# Designing a minibinder for the Obg domain of Anaplasma marginale GTPase Obg 1

Target Obg domain: MSFVDEAKIHVKGGKGGDGCVSFRREKFIEFGGPDGGNGGNGGSVIFIASSAVNTLLYFRYNQHIRAENGKAGSGKGKFGAAGRNRVVEVPVGTQLYDEDGNTLIADLNNIGQQYTVAAGGRGGIGNAQYKSSTNRAPTYFTYGTLGEEHCVLLKLKIV

Starting binder: QREERLREARRALDEFEARLRREVGRDENAIQALGLRFIQAVVQRYGQSVAEEIARDFAEWRRR

Backbone model:
């Protein structure tokens, strides 16, 4: 196996947005029900093999690759928007290894082949979703979770 | 000559960066996609050694 080019990179999926705690205000009603919406999922970092690129040089100097965070939920039941994925072109023949170069994680040999390197985090749950017959005005919510975070070694294979 | 190619590549980089701010603003997905293609074009036109300096300069510009 011959390698021409290498780059170590840090890849992070976007954080999920937090859930919201909110209550409706209604005319002539002293207590409004919960209406806090969920947060959106964070975006994922996705590599795609492309014939438009034949070197890893860009990645030697652009080593931090992050997808967009999801947005927090809002009142009136509004879910936060999902974060945008980060789609990154790599040369056909690019292999991803763990940080130490010992374990092959993915081998992108075919044009258009995709691999999710770092999944985005999950959006949090808003208080509207916790309403029940025994808790009609919940103040509970969950935070969005962190996206996956990896340090990986890219190797460009030429045979 | 390498010095001449480097000067040409730096002028191309300056124009590219100006166009990114003018037309793309701070859209990080677009900047990354266009930057990747620009660096590939520099490799093809000016060679690896010149492209290395250009890639470093572009990365610094992105951080500003």
């Amino acid at each position: 196996m011959s390698f021409v080019d290498e780059a170590k990179i840090h890849v992070k999926g976007g954080k999920g947005g937090d859930g919201c705690v909110s209550f409706r205000r209604e005319k002539f009603i002293e207590f409004g029900g919960p209406d806090g919406g969920n947060g959106g999922n964070g975006g994922s970092v996705i590599f795609i093999a492309s014939s438009a690129v034949n070197t890893l040089l860009y990645f030697r100097y652009n080593q931090h690759i992050r997808a967009e965070n999801g947005k927090a939920g809002s009142g009136k039941g509004k879910f936060g928007a999902a974060g945008r994925n980060r789609v990154v072109e790599v040369p056909v023949g690019t292999q991803l290894y763990d940080e130490d170069g010992n374990t092959l994680i993915a081998d992108l040999n075919n044009i258009g082949q995709q691999y999710t390197v770092a999944a985005g985090g999950r959006g949090g749950i808003g208080n509207a979703q916790y309403k029940s017959s025994t808790n009609r005005a919940p103040t509970y919510f969950t935070y969005g979770t962190l996206g996956e975070e990896h340090c990986v070694l890219l190797k460009l294979k030429i045979v | 000559q390498r010095e001449e190619r480097l000067r040409e590549a730096r002028r191309a980089l300056d124009e590219f960066e100006a166009r990114l701010r003018r037309e793309v603003g701070r859209d990080e997905n677009a900047i990354q996609a266009l930057g990747l293609r620009f660096i590939q074009a520099v490799v093809q036109r000016y060679g690896q050694s010149v492209a290395e300096e250009i890639a470093r300069d572009f990365a610094e510009w992105r951080r500003r």

The site centres on target V53, L57, Y58, F59 and Y61, a largely hydrophobic patch flanked by the target's charged R60, R84, R86 and E89. The binder meets it with helices 2 and 3 and the loop before helix 2. All structures and binding outcomes here come from computation, not measurement.

Each mutant is compared with the parent, the best design so far. Residues belong to the binder unless marked as the target's.

## N29→D/Q32→D

What do two aspartates in helix 2 do? They give a poorer predicted binder. D32 forms a salt bridge with target R86 but lacks Q32's packing against target Y58, R86 and V88. D29 trades hydrogen bonds to target R86 and the N85 backbone for one to the target's V87 backbone. The new charge pair may not repay these losses.

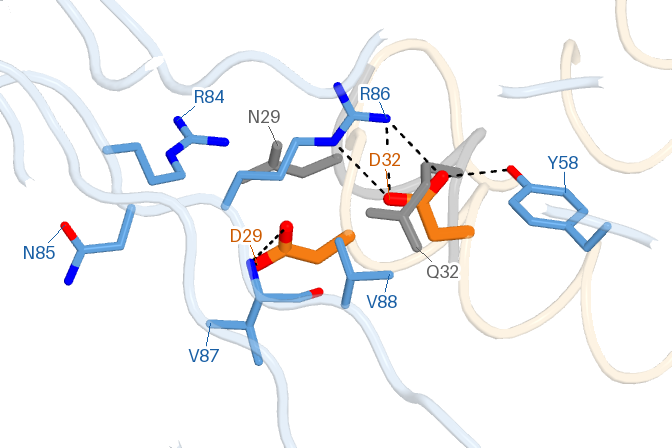
N29→D/Q32→D, with old side chains gray, new ones orange and target residues, including Y58 and R86, blue. Each close-up shows one of several predicted models, with close polar atoms joined by dashes; the text goes by what most predictions agree on, which may be fewer bonds.

## L36→F/R37→S

How does an aromatic ring at 36 fare with serine at 37? This mutant is a far poorer predicted binder, with no reliable placement. L36 nestles among target V53, Y58, F59 and E89, while R37 pairs with target E89. Crowding, the lost charge or both could be responsible.

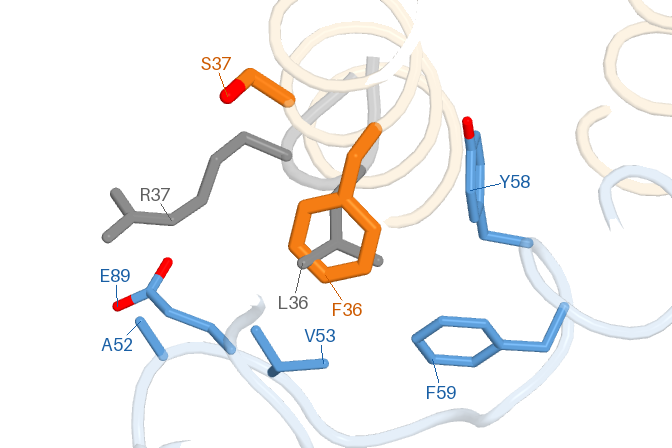
L36→F/R37→S beside target V53, Y58, F59 and E89.

## E52→L

Can leucine replace this helix 3 glutamate? The result is a much poorer predicted binder. Leucine still lies against target L57 and Y61 and touches target R60, but cannot form glutamate's salt bridge with it. The position seems to need polar character as well as packing.

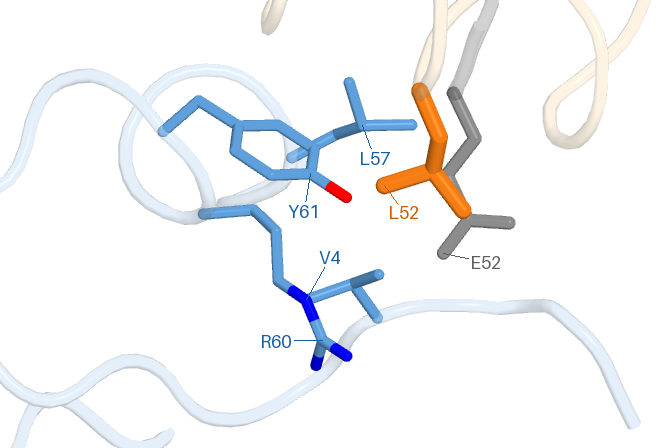
E52→L beside target L57, R60 and Y61.

## A51→F/A55→R

What if two helix 3 alanines grow large? A far poorer predicted binder results, its position uncertain. A51 only grazes target L57, and A55 rests on target Y61. The replacements may be too bulky, though their effects cannot be separated.

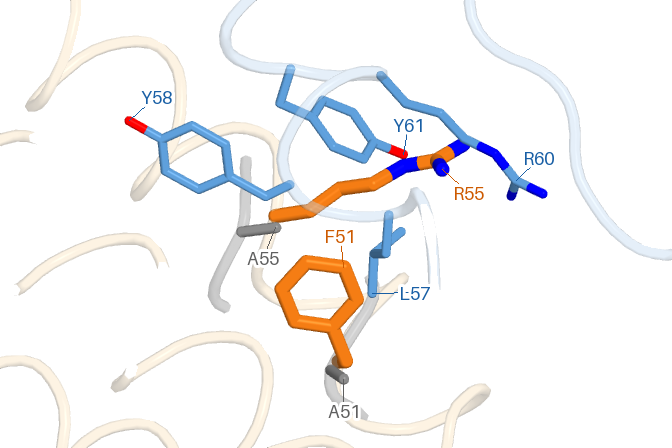
A51→F/A55→R overlaid on the parent's pose, near target L57 and Y61.

## D27→E/Q40→Y

What comes of a longer acid at 27 and tyrosine at 40? The mutant is a much poorer predicted binder and cannot be placed reliably. D27 pairs with target R84, and Q40 hydrogen-bonds to target N54. Either larger side chain could disturb that polar geometry.

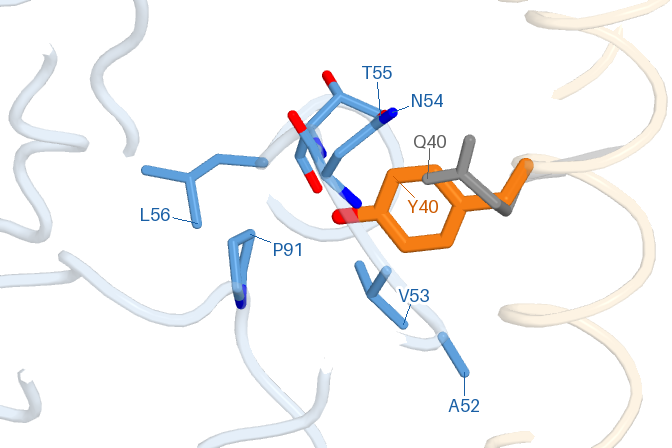
Q40→Y overlaid on the parent's pose, near target V53 and N54.

## E28→A/L36→V

How does trimming two helix 2 side chains turn out? It makes a far poorer predicted binder, without a dependable pose. E28 merely brushes target R86, whereas L36 sits in the hydrophobic patch. Valine may reach too little of it, but the lost charge could also matter.

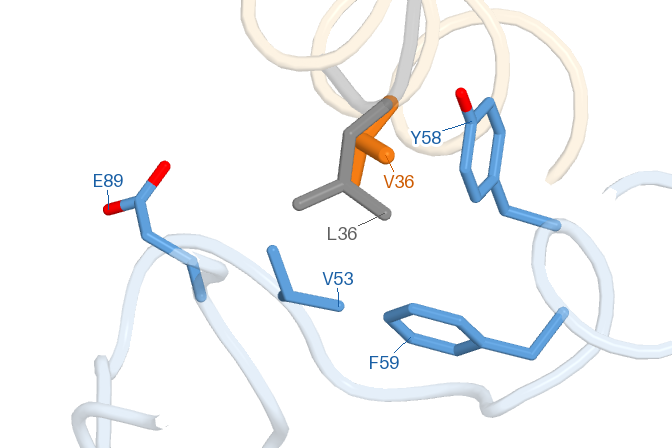
L36→V overlaid on the parent's pose, near target V53, Y58 and F59.

## Q40→S/A55→V

What happens when 40 shrinks and 55 grows? This is a better predicted binder and becomes the parent. S40 gives up packing on target V53 but keeps the hydrogen bond to the target's N54 backbone. V55 reaches target L57 as well as Y61, plausibly improving the hydrophobic fit, though neither substitution is tested alone. E52 loses its salt bridge to target R60, so that bridge alone may not explain E52→L.

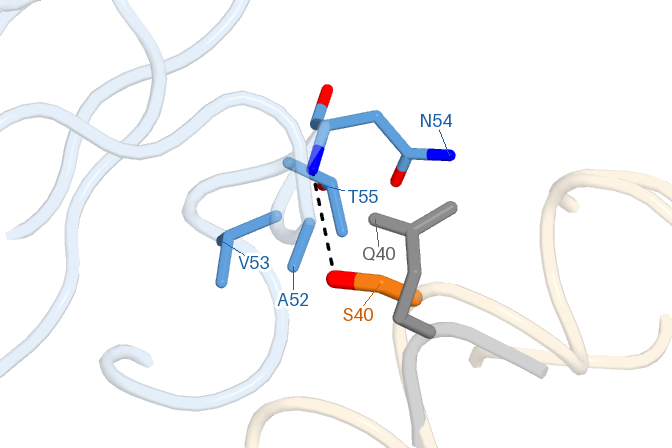
Q40→S beside target V53 and N54.

## N29→Q

Does a longer amide suit position 29? Glutamine makes a poorer predicted binder. N29 lies against target R84 and R86 and hydrogen-bonds to the latter, while Q29 hardly meets the target. Q32 gains a hydrogen bond to the target's V87 backbone, apparently too little compensation.

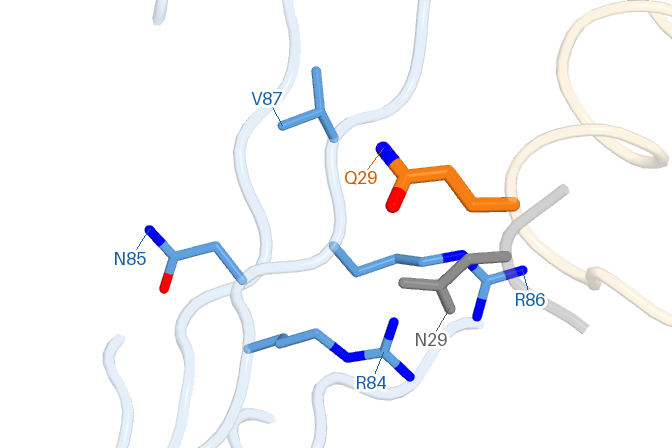
N29→Q beside target R84, N85, R86 and V87.

## R37→N

Can asparagine stand in for arginine? The mutant is a far poorer predicted binder, with no trustworthy pose. R37 touches target A52 and forms a salt bridge with target E89. Short, neutral asparagine probably lacks both the reach and the charge.

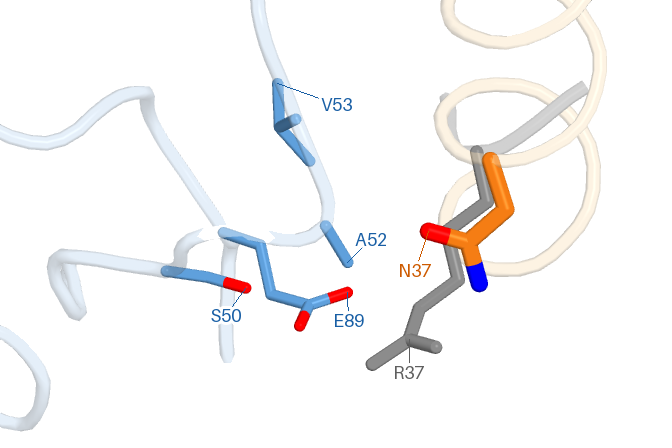
R37→N overlaid on the parent's pose, near target A52 and E89.

## L36→I

What does swapping leucine for its isomer do? It yields a better predicted binder, which is carried forward. I36 keeps target V53, Y58 and F59 but leaves target E89. Meanwhile, I39 gains contact with target Y58, and Q32 hydrogen-bonds to the target's V87 backbone. Branching nearer the backbone may help the helix settle.

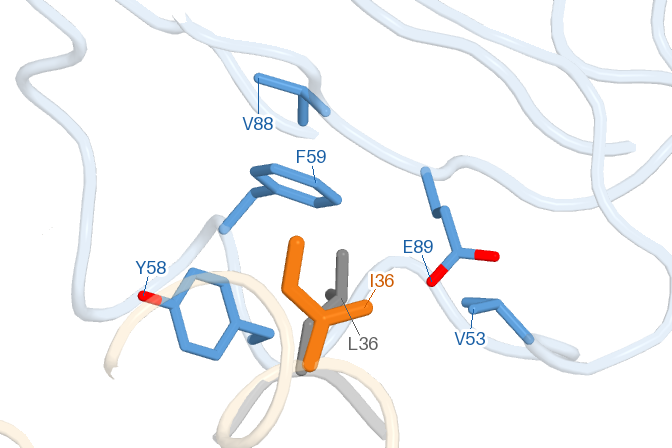
L36→I beside target V53, Y58, F59 and E89.

## Q48→E

What does a negative charge at 48 bring? The mutant is about as good a predicted binder as the parent, which stays. Q48 skims target S2, V4 and L57, while E48 sits near the similarly charged target D5. Repulsion there may offset E52's new hydrogen bond and packing with target Y61.

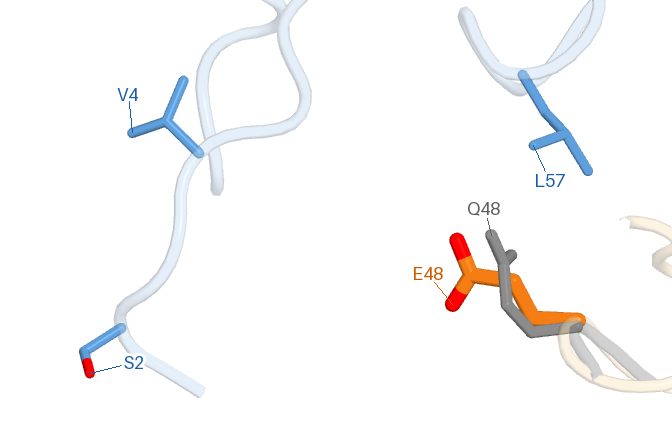
Q48→E beside target S2, V4 and L57.

## V42→A/Q48→E/R62→I

And if that glutamate comes with alanine at 42 and isoleucine at 62? Together they make a better predicted binder, the new parent. E48 now lies against target F3 and hydrogen-bonds to its backbone. Position 42 has no consistent target contact either way, and I62 loses arginine's hydrogen bonds to target Y58 and N62.

Elsewhere, E28 pairs with target R86 and E52 engages target Y61, while R37 leaves target A52 and V55 leaves target Y58. Since Q48→E alone changes little, the gain seems to need at least one companion, but the contacts do not show which.

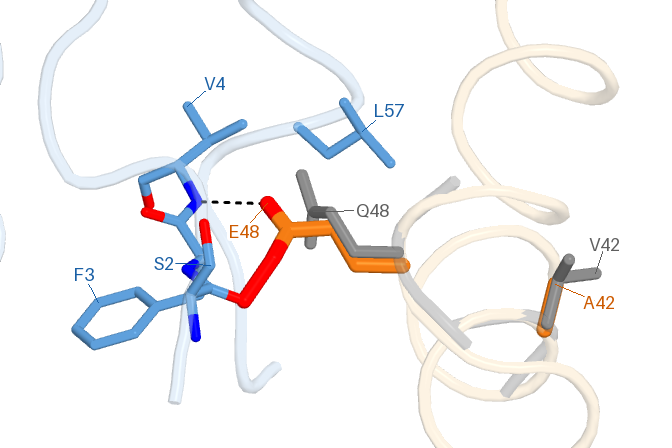
V42→A/Q48→E with target S2, F3, V4 and L57.

## D27→V

How does valine fare in the loop? It gives a much poorer predicted binder whose placement is unreliable. Valine cannot replace D27's salt bridge to target R84, which may anchor this end of the interface.

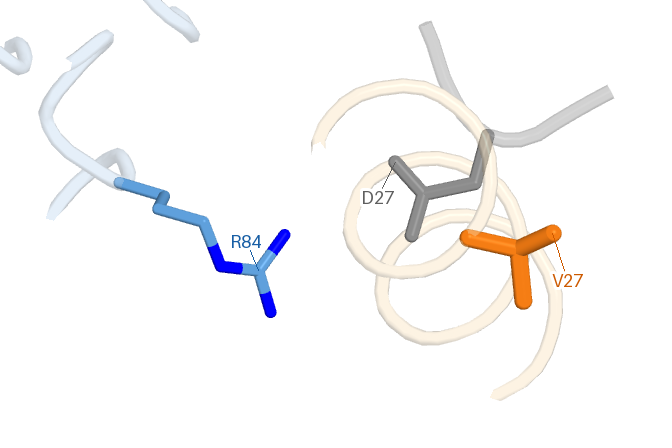
D27→V beside target R84.

## N29→H/Q44→V

What about histidine at 29 with valine at 44? A far poorer predicted binder emerges, with no settled pose. N29 hydrogen-bonds to target R86 and the N85 backbone, whereas Q44 only brushes target N54. That makes histidine the likelier cause, though it is not isolated.

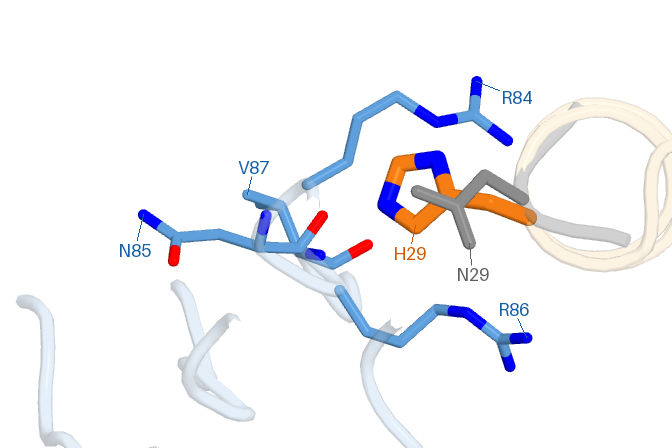
N29→H overlaid on the parent's pose, near target R84, N85 and R86.

## I36→N/V55→F

What follows from a polar 36 and an aromatic 55? This mutant is a much poorer predicted binder, of uncertain placement. I36 covers target V53, Y58 and F59, and V55 meets target L57 and Y61. Asparagine may weaken the first contact, and phenylalanine may crowd the second.

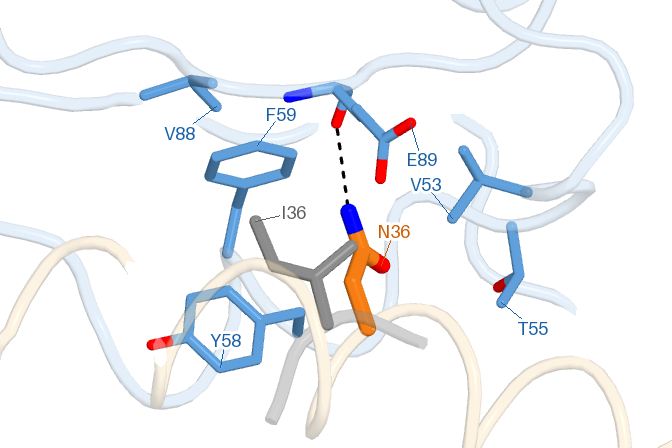
I36→N beside target V53, Y58 and F59.

## N29→D/Q32→A/I36→N

How does asparagine at 36 do alongside aspartate at 29 and alanine at 32? The combination is a poorer predicted binder. D29 trades its predecessor's hydrogen bonds for salt bridges with target R84 and R86, while E28 loses its own bridge. A32 sheds glutamine's hydrogen bonds and most of its packing. N36 hydrogen-bonds to the target's E89 backbone but leaves target V53. The losses appear to outweigh the gains.

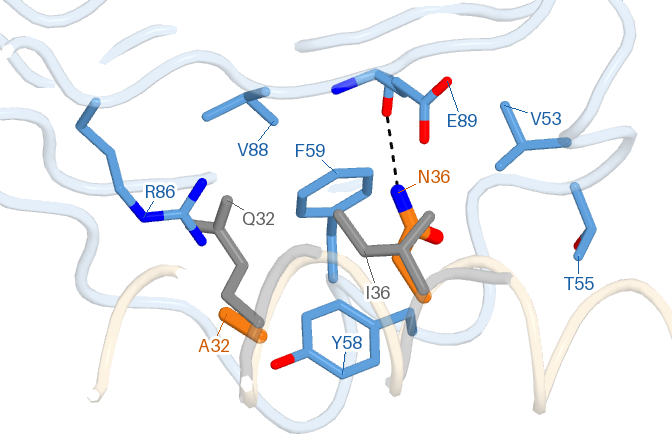
Q32→A/I36→N beside target V53, Y58, R86 and E89.

## D27→Q

Can a neutral polar residue serve at 27? Glutamine produces a far poorer predicted binder, lacking a reliable pose. It cannot form D27's salt bridge with target R84 and is also longer, so both charge and length may count.

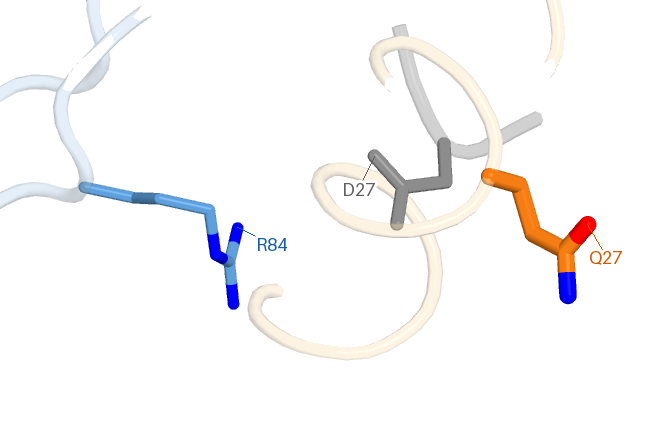
D27→Q beside target R84.

## L36→I/Q40→S/V42→A/Q48→E/A55→V/R62→I

The best design overall carries these substitutions and is a far better predicted binder than the start, with a confidently modelled interface.

Final binder: QREERLREARRALDEFEARLRREVGRDENAIQALGIRFISAAVQRYGESVAEEIVRDFAEWIRR

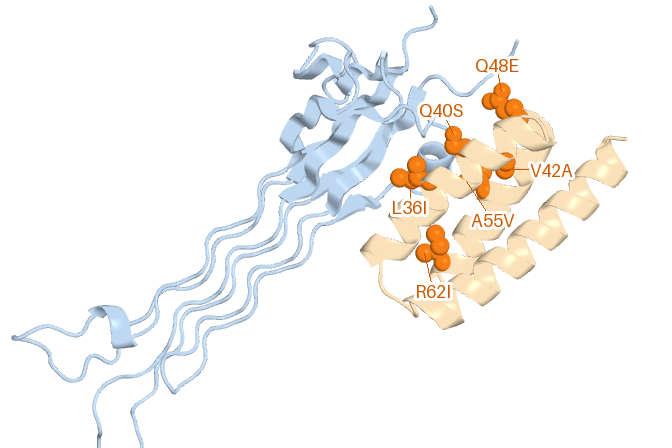
The final complex, with the target pale blue, the binder pale orange and side chains that differ from the start as orange spheres.

## What this target wants

The predictions favor medium-sized, branched hydrophobic residues at the centre: I36 against target V53, Y58 and F59, and V55 against target L57 and Y61. I39, F58 and A59 extend this surface, though they are untested.

Around it, they favor specific polar partners: D27 for target R84, R37 for target E89, the short amide N29 for target N85 and R86, and E52 near target Y61. With less direct support, they also favor Q32 beside target R86, a small hydrogen-bonding residue at 40 for target N54, and E48 by target F3.

Designs are predicted to fare worse when 27, 37 or 52 loses its charge or 29 grows longer. Bulky residues at 36, 40, 51 or 55, and smaller or polar ones at 36, also look best avoided, although that evidence comes only from combined substitutions.